# Design review: a minibinder for the Paraglaciecola YHS protein

The target is the YHS protein from Paraglaciecola.

Target sequence: MLGKKIMKITGLLFGFYLLTMNIAFAESLDRAAVEKQGTLALQGFDPTTYFNLSGAKLGNDAFQAVYMGQRYLFANEKNQQKFANNPAQYLPQFGALCAHSLVMEKDVIADPSIYTIEAGKLYMFVSQEAKSEWIKDSSKNLIAATKHWQYKSEKRFEQIAAKKRWKKDNSVELFTF

Starting binder: MSKYGKNPIPTTEEEYKDARNYLISLARSAADGEEADDYVQLVEDMSDDEVIDFYYEVMFDGQ

Predicted starting complex, target first:
């Protein structure tokens, strides 16, 4: 009993010590900020241009924004401001995933150059073939893709809820002798 | 940051709010009734850092 308590306390203190050392290095290097700024979204396509009749265009390094830990490039300052006013309006509905892969209950990363706009919303695809299959019945495909997206989301929430329940139960165990 | 040209615009308080609102909407779509309310409460209890990390996981699948 006593040795078990001592080992738990020692392990927690050791973990805290390692965490504080990593924080000191992170402050010195600003590592988290560099890592986030290094993540280029949409392969550099300007997210606002997906909604133009002329089609998607690459942005440039002169006009950037960080949103949700991702770095976005814009063709000009006007587009950068449009994005800043309502970023979610210009982003793909299924994140980085191919919309048609969700119909097949698979999680395939899309190619940001292969896309369609439907009802003012952006959908991306891994290939022209996946886009062609989607367009054959986009209403039905959207329903099926949305169902799988919701299922994945439910699983993520279940994992968080389980972790919270586990921490609560172990906290009670630690204080009951 | 010089290696990326001009410095990017940093994440704002409005972006944290937008991420939280999206995740709340997602919680309501992912479940029904009391279960959905429980998931909404989980998101409301998250810190801003937790909200951003979870939003990133949802949208980018931990790329």
């Amino acid at each position: 009993m006593l040795g078990k308590k001592i080992m738990k306390i020692t392990g927690l203190l050791f973990g805290f010590y390692l965490l504080t050392m990593n924080i000191a290095f992170a402050e010195s290097l600003d590592r988290a900020a560099v890592e986030k700024q290094g993540t280029l979204a949409l392969q550099g396509f300007d997210p606002t241009t997906y909604f133009n009749l002329s089609g998607a265009k690459l942005g440039n390094d002169a006009f950037q924004a960080v949103y949700m830990g991702q770095r976005y490039l814009f063709a000009n300052e006007k587009n950068q401001q449009k994005f800043a006013n309502n970023p979610a309006q210009y982003l793909p509905q299924f994140g980085a995933l191919c919309a048609h892969s969700l119909v097949m209950e698979k999680d395939v990363i899309a190619d940001p150059s292969i896309y369609t706009i439907e009802a003012g919303k952006l959908y991306m695809f891994v290939s022209q073939e996946a886009k062609s299959e989607w367009i054959k019945d986009s209403s039905k495909n959207l329903i099926a893709a949305t169902k799988h997206w919701q299922y994945k989301s439910e699983k993520r929430f279940e994992q968080i809820a389980a972790k919270k329940r586990w921490k609560k139960d172990n906290s009670v165990e630690l204080f009951t002798f | 940051m010089s290696k990326y040209g001009k410095n990017p615009i940093p994440t704002t308080e409005e972006e944290y709010k937008d991420a939280r609102n999206y995740l709340i909407s997602l919680a309501r779509s992912a479940a029904d009734g009391e279960e959905a309310d429980d998931y909404v409460q989980l998101v409301e209890d998250m810190s801003d850092d937790e909200v951003i990390d979870f939003y990133y996981e949802v949208m980018f699948d931990g790329q």

All structures and binding outcomes here are computational predictions, not experimental measurements.

## 1. A30N

Binder A30, in helix 1, rests against target S153, E154 and F157. With asparagine there, predicted affinity is lower. The pose shifts, N30 meets target Q150 and E154, and salt bridges to target K164 and R156 disappear. The larger, polar side chain probably fits poorly this close to the target helix.

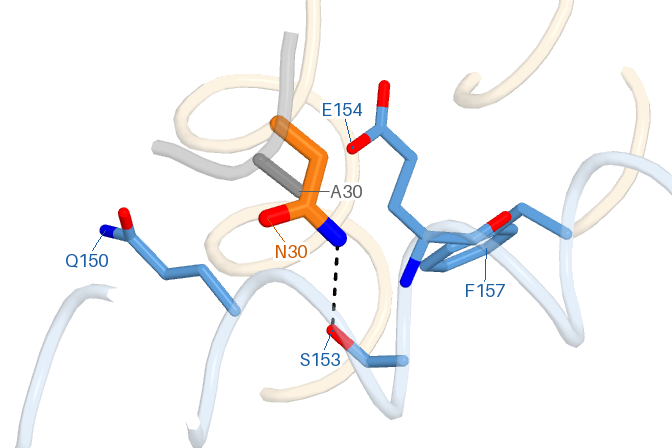
A30N, with the old side chain gray, the new one orange, and target Q150, S153, E154 and F157 blue. Here and below, any dashes link polar atoms that lie close in one sampled model; only those that persist from model to model count as bonds in the text.

## 2. I9M, E15R and E35D

Binder loop residue I9 touches target A65, and E15 in helix 1 touches target Y67 and M68. Binder E35, in helix 2, sits near the similarly charged target E154 and E158. The variant ranks far lower. M9 adds target Y67, F83, A84 and P87, R15 pairs with the target's own E35, and D35 leaves the acidic patch. These apparent gains do not explain the result, though the binder moves and loses its salt bridge to target K164.

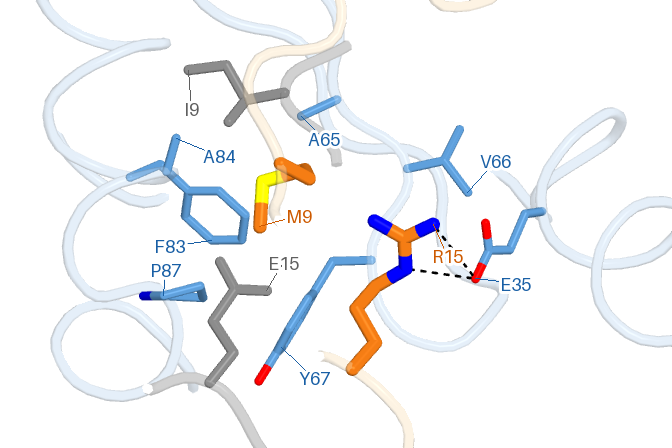
I9M and E15R among target E35, A65, Y67, F83, A84 and P87.

## 3. Y56I

In helix 3, binder Y56 lies against target Q70. The swap ranks higher and becomes the running best. In a shifted pose, I56 meets target M68, and binder I9 picks up target V66. A branched hydrocarbon beside methionine plausibly makes a better hydrophobic match than tyrosine beside glutamine.

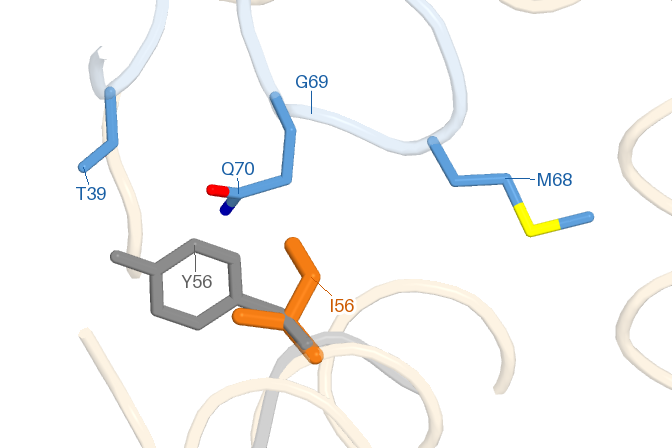
Y56I near target T39, M68, G69 and Q70.

## 4. Q41E, M46E and Q63L

Binder Q41, in helix 2, has no lasting partner, loop residue M46 grazes target I160, and terminal Q63 makes a backbone hydrogen bond with target Q70. This design is predicted to bind more weakly than the running best. The glutamates add no contacts, while L63 trades the hydrogen bond for target A96 and I109. That trade may be costly, but the pose also moves and no swap is isolated.

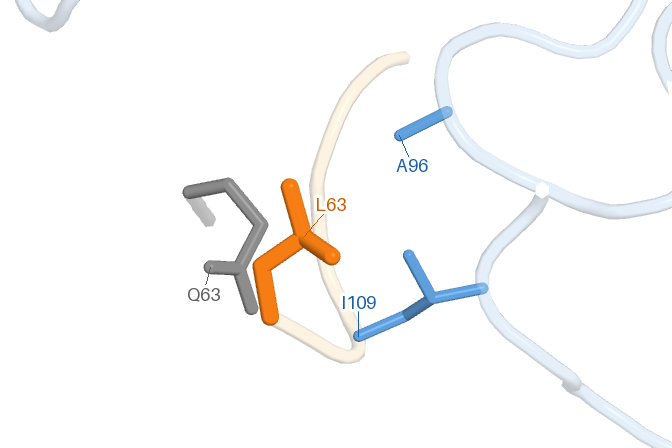
Q63L by target A96 and I109, with the old binder overlaid on the new pose.

## 5. T11L

Binder T11 sits in the loop before helix 1, without a regular target contact. Predicted affinity is much lower with leucine. L11 reaches target M68 as the binder shifts, and binder I56 loses its hold there. In this background, the leucine may displace a more useful interaction.

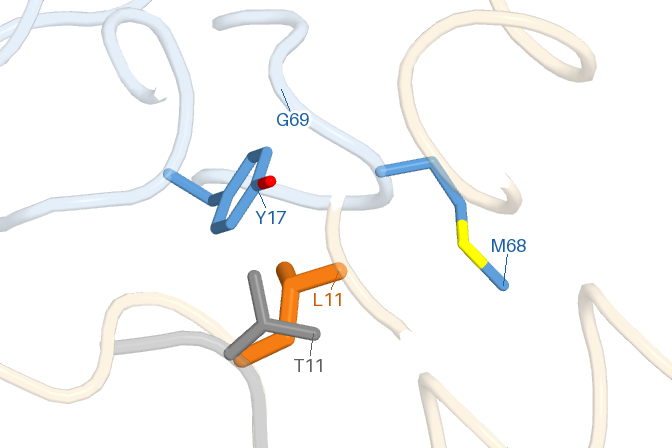
T11L near target Y17, M68 and G69, with the old binder superposed on the new pose.

## 6. S47D

Binder S47, between helices 2 and 3, does not consistently touch the target. The ranking is essentially unchanged, and the swap is not kept. D47 also finds no partner, which probably explains why the added charge matters little.

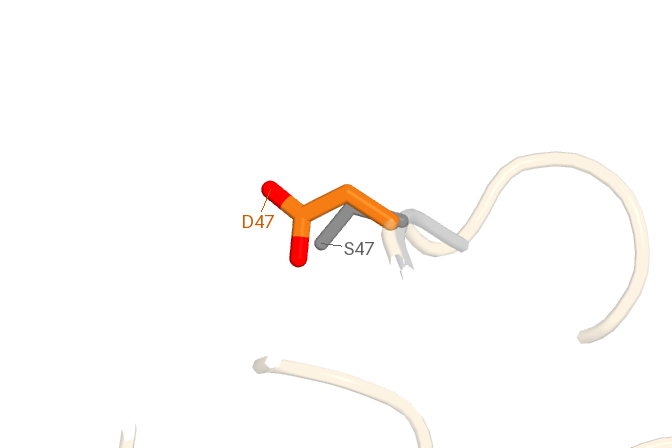
S47D, with no target residue near enough to draw.

## 7. Y22F, S29N and A30R

Along binder helix 1, Y22 brushes target W149, S29 meets target Q150, and A30 sits on target S153, E154 and F157. Together the swaps rank lower. F22 loses contact, N29 moves to target E154, and R30 forms a salt bridge with target E158 but misses F157. Arginine's bulk may drive the accompanying pose change, although the three effects cannot be separated.

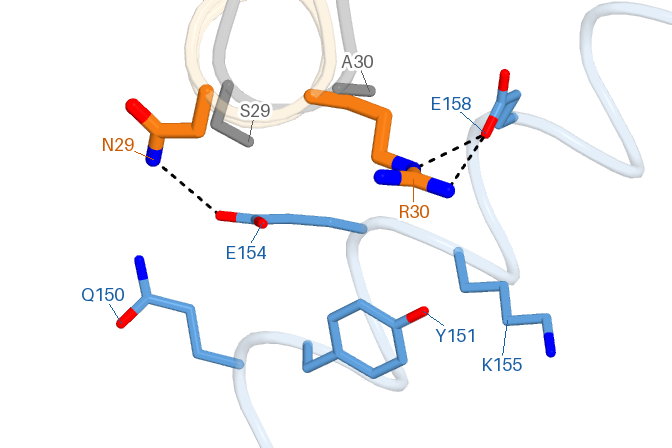
A30R and S29N by target Q150, E154 and E158, with the old binder placed on the new pose.

## 8. K6T, L42A and E50T

Binder L42, in helix 2, contacts target I160 and A161, while binder K6 and E50 lack stable partners. Weaker binding is predicted for this variant. A42 only skims target I160, T6 grazes target Q37, and T50 stays free. Losing leucine's hydrophobic surface is the likeliest cost.

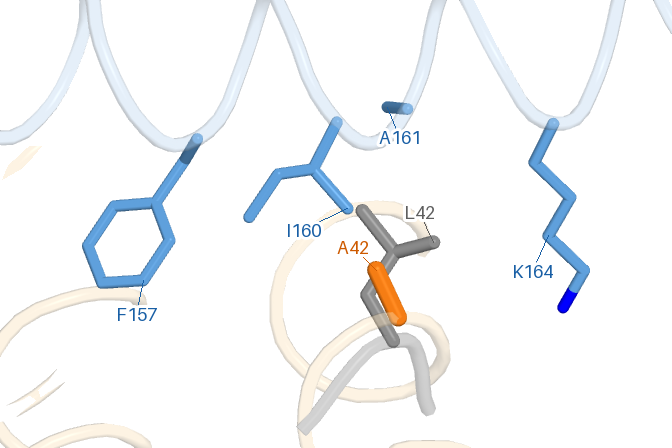
L42A opposite target F157, I160, A161 and K164.

## 9. P8S and M46E

Binder loop residues P8 and M46 touch target Q37 and, lightly, I160, respectively. The pair ranks about level with the running best and is not adopted. S8 loses its contact, while E46 forms a salt bridge with target K164. A loss and a gain may cancel, or both may be minor.

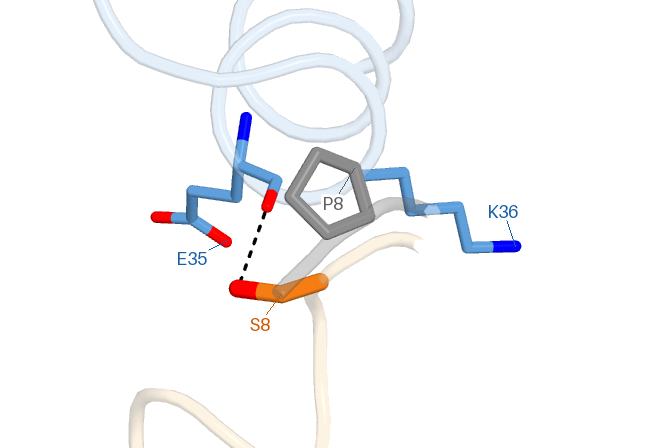
P8S near target E35 and K36, with the old binder overlaid on the new pose.

## 10. M46E and Q63L

Binder M46 again starts at the edge of target I160, and Q63 has its backbone hydrogen bond with target Q70. Predicted affinity is lower. E46 pairs with target K164, and L63 settles against target A96, L97 and I109 without the hydrogen bond. Since M46E is tolerated alongside P8S, suspicion falls on Q63L.

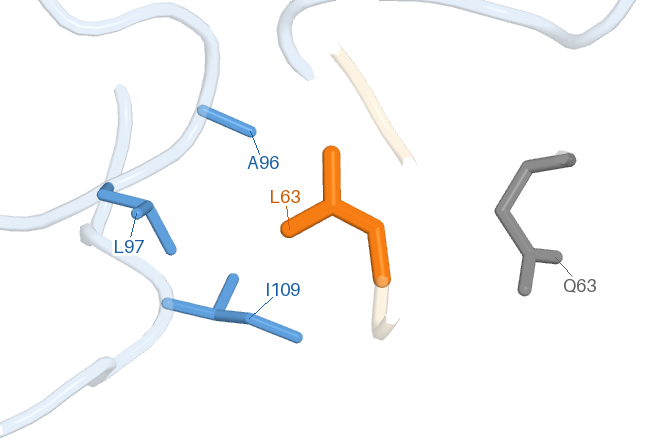
Q63L against target A96, L97 and I109, with the old binder superposed on the new pose.

## 11. F54I and V58Y

In binder helix 3, F54 covers target R156, F157 and I160, and V58 touches target W149 and R156. The design ranks lower. Y58 adds target K152 and S153, hydrogen bonding to the K152 backbone, but I54 retains only I160. The tyrosine's gains may not repay the loss of phenylalanine's broad ring.

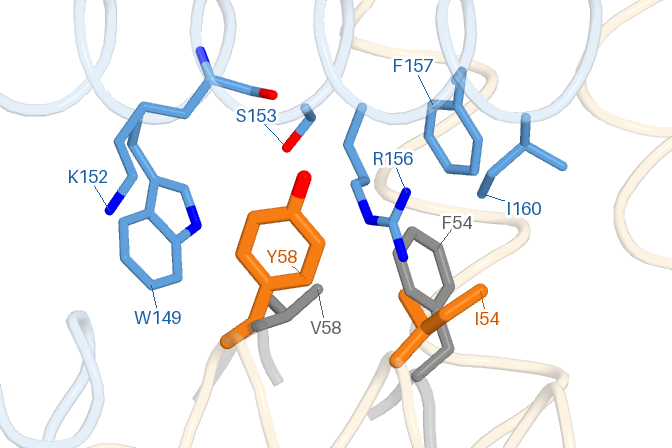
V58Y and F54I along target W149, K152, S153, R156, F157 and I160.

## 12. K6Y and Y55E

Binder loop residue K6 has no settled contact, whereas Y55 in helix 3 leans on target M68. This pair ranks far lower. The complex cannot be placed reliably, so its contacts are unknown. Putting a charge where an aromatic ring met methionine is a plausible cause, though K6Y may contribute.

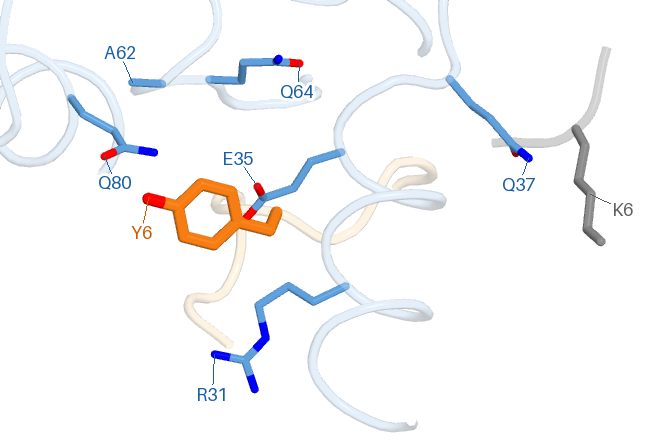
K6Y near target E35, Q37 and Q64, with the variant overlaid on the earlier design's pose.

## 13. A30G, E50R and V58L

Binder A30 contacts target S153, E154 and F157, V58 contacts target W149 and R156, and E50 in helix 3 is unengaged. The variant is predicted to bind much more weakly. In the altered pose, G30 and R50 make only glancing contacts, L58 keeps just W149, and binder L26 leaves target F157. Glycine may both remove useful packing and loosen helix 1, but its share is uncertain.

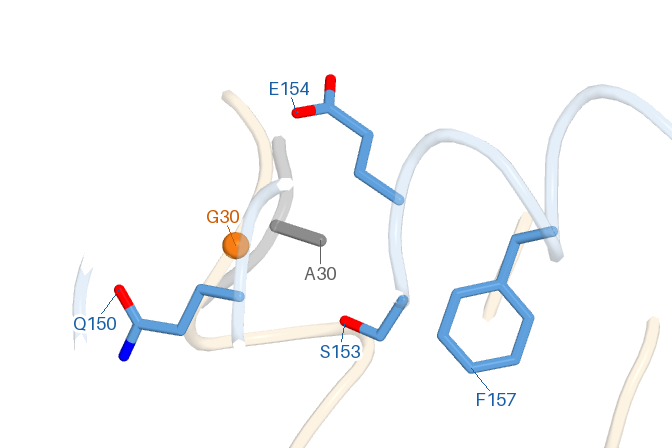
A30G facing target Q150, S153, E154 and F157.

## 14. D18T and Y39N

Binder D18, in helix 1, skims target Y67 and M68, and Y39, in helix 2, lies on target F157. Predicted affinity is far lower. T18 meets M68 and N39 still reaches F157, but binder L26 loses that ring. A small amide probably supports this hydrophobic cluster less well than tyrosine, although D18T is not ruled out.

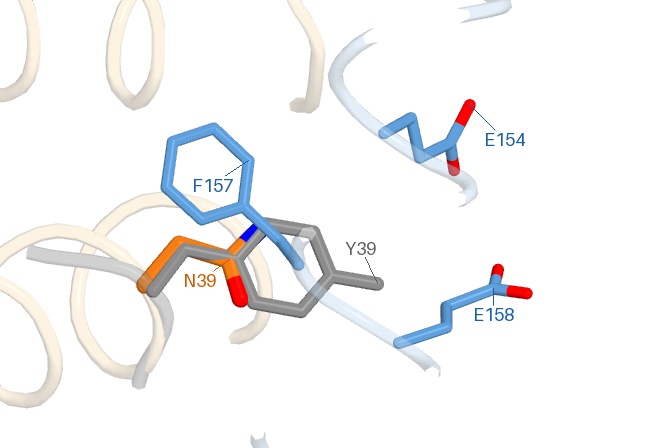
Y39N beside target E154, F157 and E158.

## 15. T11L, Y22K and M46E

Binder T11 has no regular partner, while Y22 and M46 lightly touch target W149 and I160, respectively. The combination ranks higher, and all three swaps join Y56I in the running best. The pose shifts, and E46 both lies against target K164 and forms a salt bridge with it. L11 grazes target V66 and Y67, and K22 grazes target Q150.

The charge pair may help, but it brings no net gain in trials 9 and 10, and T11L alone ranks far lower. The benefit seems to depend on the combination or on Y22K, which is never tested alone.

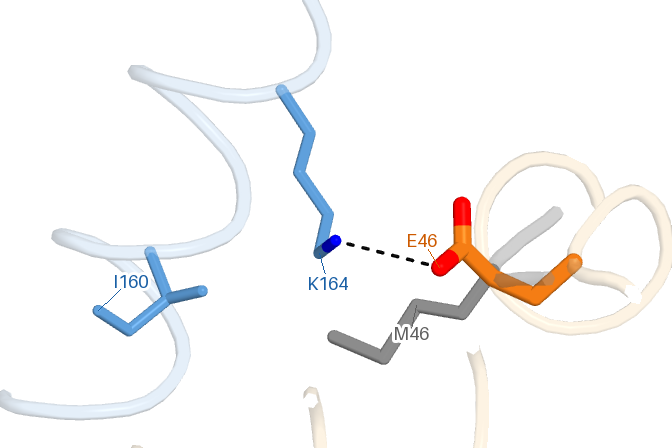
M46E next to target I160 and K164.

## 16. Q63K

In the new running best, binder Q63 rests on target A96, L97 and I109. The lysine variant is predicted to bind more weakly. K63 leaves that patch for a backbone hydrogen bond with target T39, and binder I56 loses target M68. A charged side chain may suit the nonpolar patch poorly, though the leucine variants suggest that hydrophobicity alone is not enough.

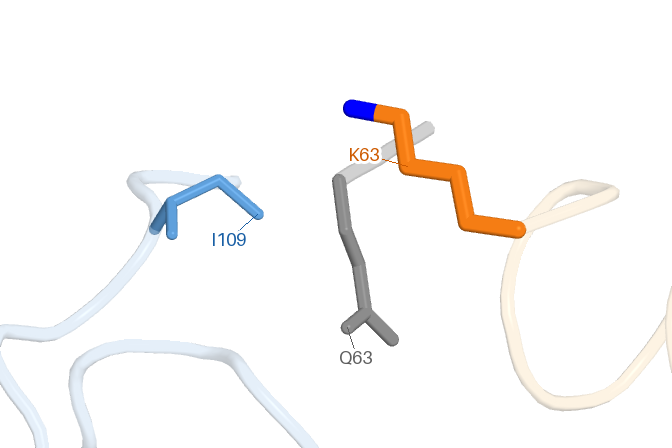
Q63K near target I109, with the old binder placed on the new pose.

## 17. P8S and V58I

Binder P8 now brushes target Q64 and Q80, and V58 contacts target S153, R156, F157 and I160. This design is predicted to bind more tightly, and both swaps are kept. I58 holds S153, R156 and F157. S8 only grazes target V66, but its neighbors N7 and I9 form backbone-to-backbone hydrogen bonds with that residue. Removing proline may let the loop pair with the target strand in this pose, something not seen in trial 9. Neither swap can take sole credit.

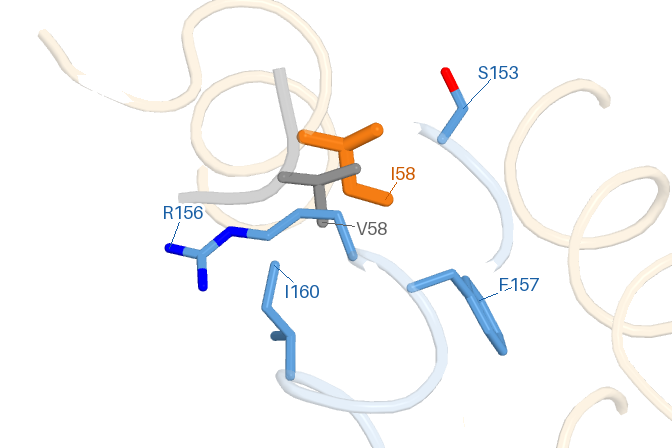
V58I against target S153, R156, F157 and I160.

## The best design and what the target favors

The best design comes from trial 17. It carries P8S, T11L, Y22K, M46E, Y56I and V58I, ranks far higher than the start, and has a confidently predicted interface.

Final sequence: MSKYGKNSIPLTEEEYKDARNKLISLARSAADGEEADDYVQLVEDESDDEVIDFYIEIMFDGQ

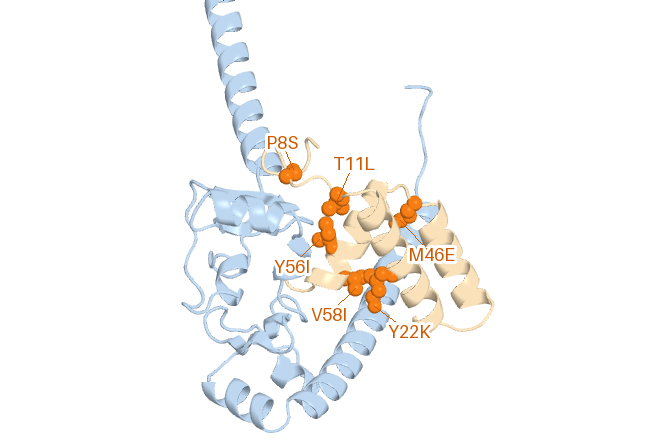
The final complex, with the target pale blue, the binder pale orange and side chains changed from the start as orange spheres.

The predictions favor hydrophobic cover for the target helix around F157, supplied by binder L23, L26, A27, Y39, V43, F54 and I58, with L42 alongside. Acidic binder residues complement that helix's positive charges: E46 pairs with target K164, E57 with target R156, and D61 with target K152 and R156.

On the target strand, they favor nonpolar packing around M68, from binder L11, Y55 and I56, and a loop whose backbone at N7 and I9 can pair with target V66.

They also favor keeping alanine at binder position 30 and glutamine at 63. Avoid shrinking binder Y39, L42 or F54 or charging Y55, bearing in mind that those warnings come from combined swaps. Extra contacts alone do not ensure higher predicted affinity, and L11 is favored only in company with K22 and E46.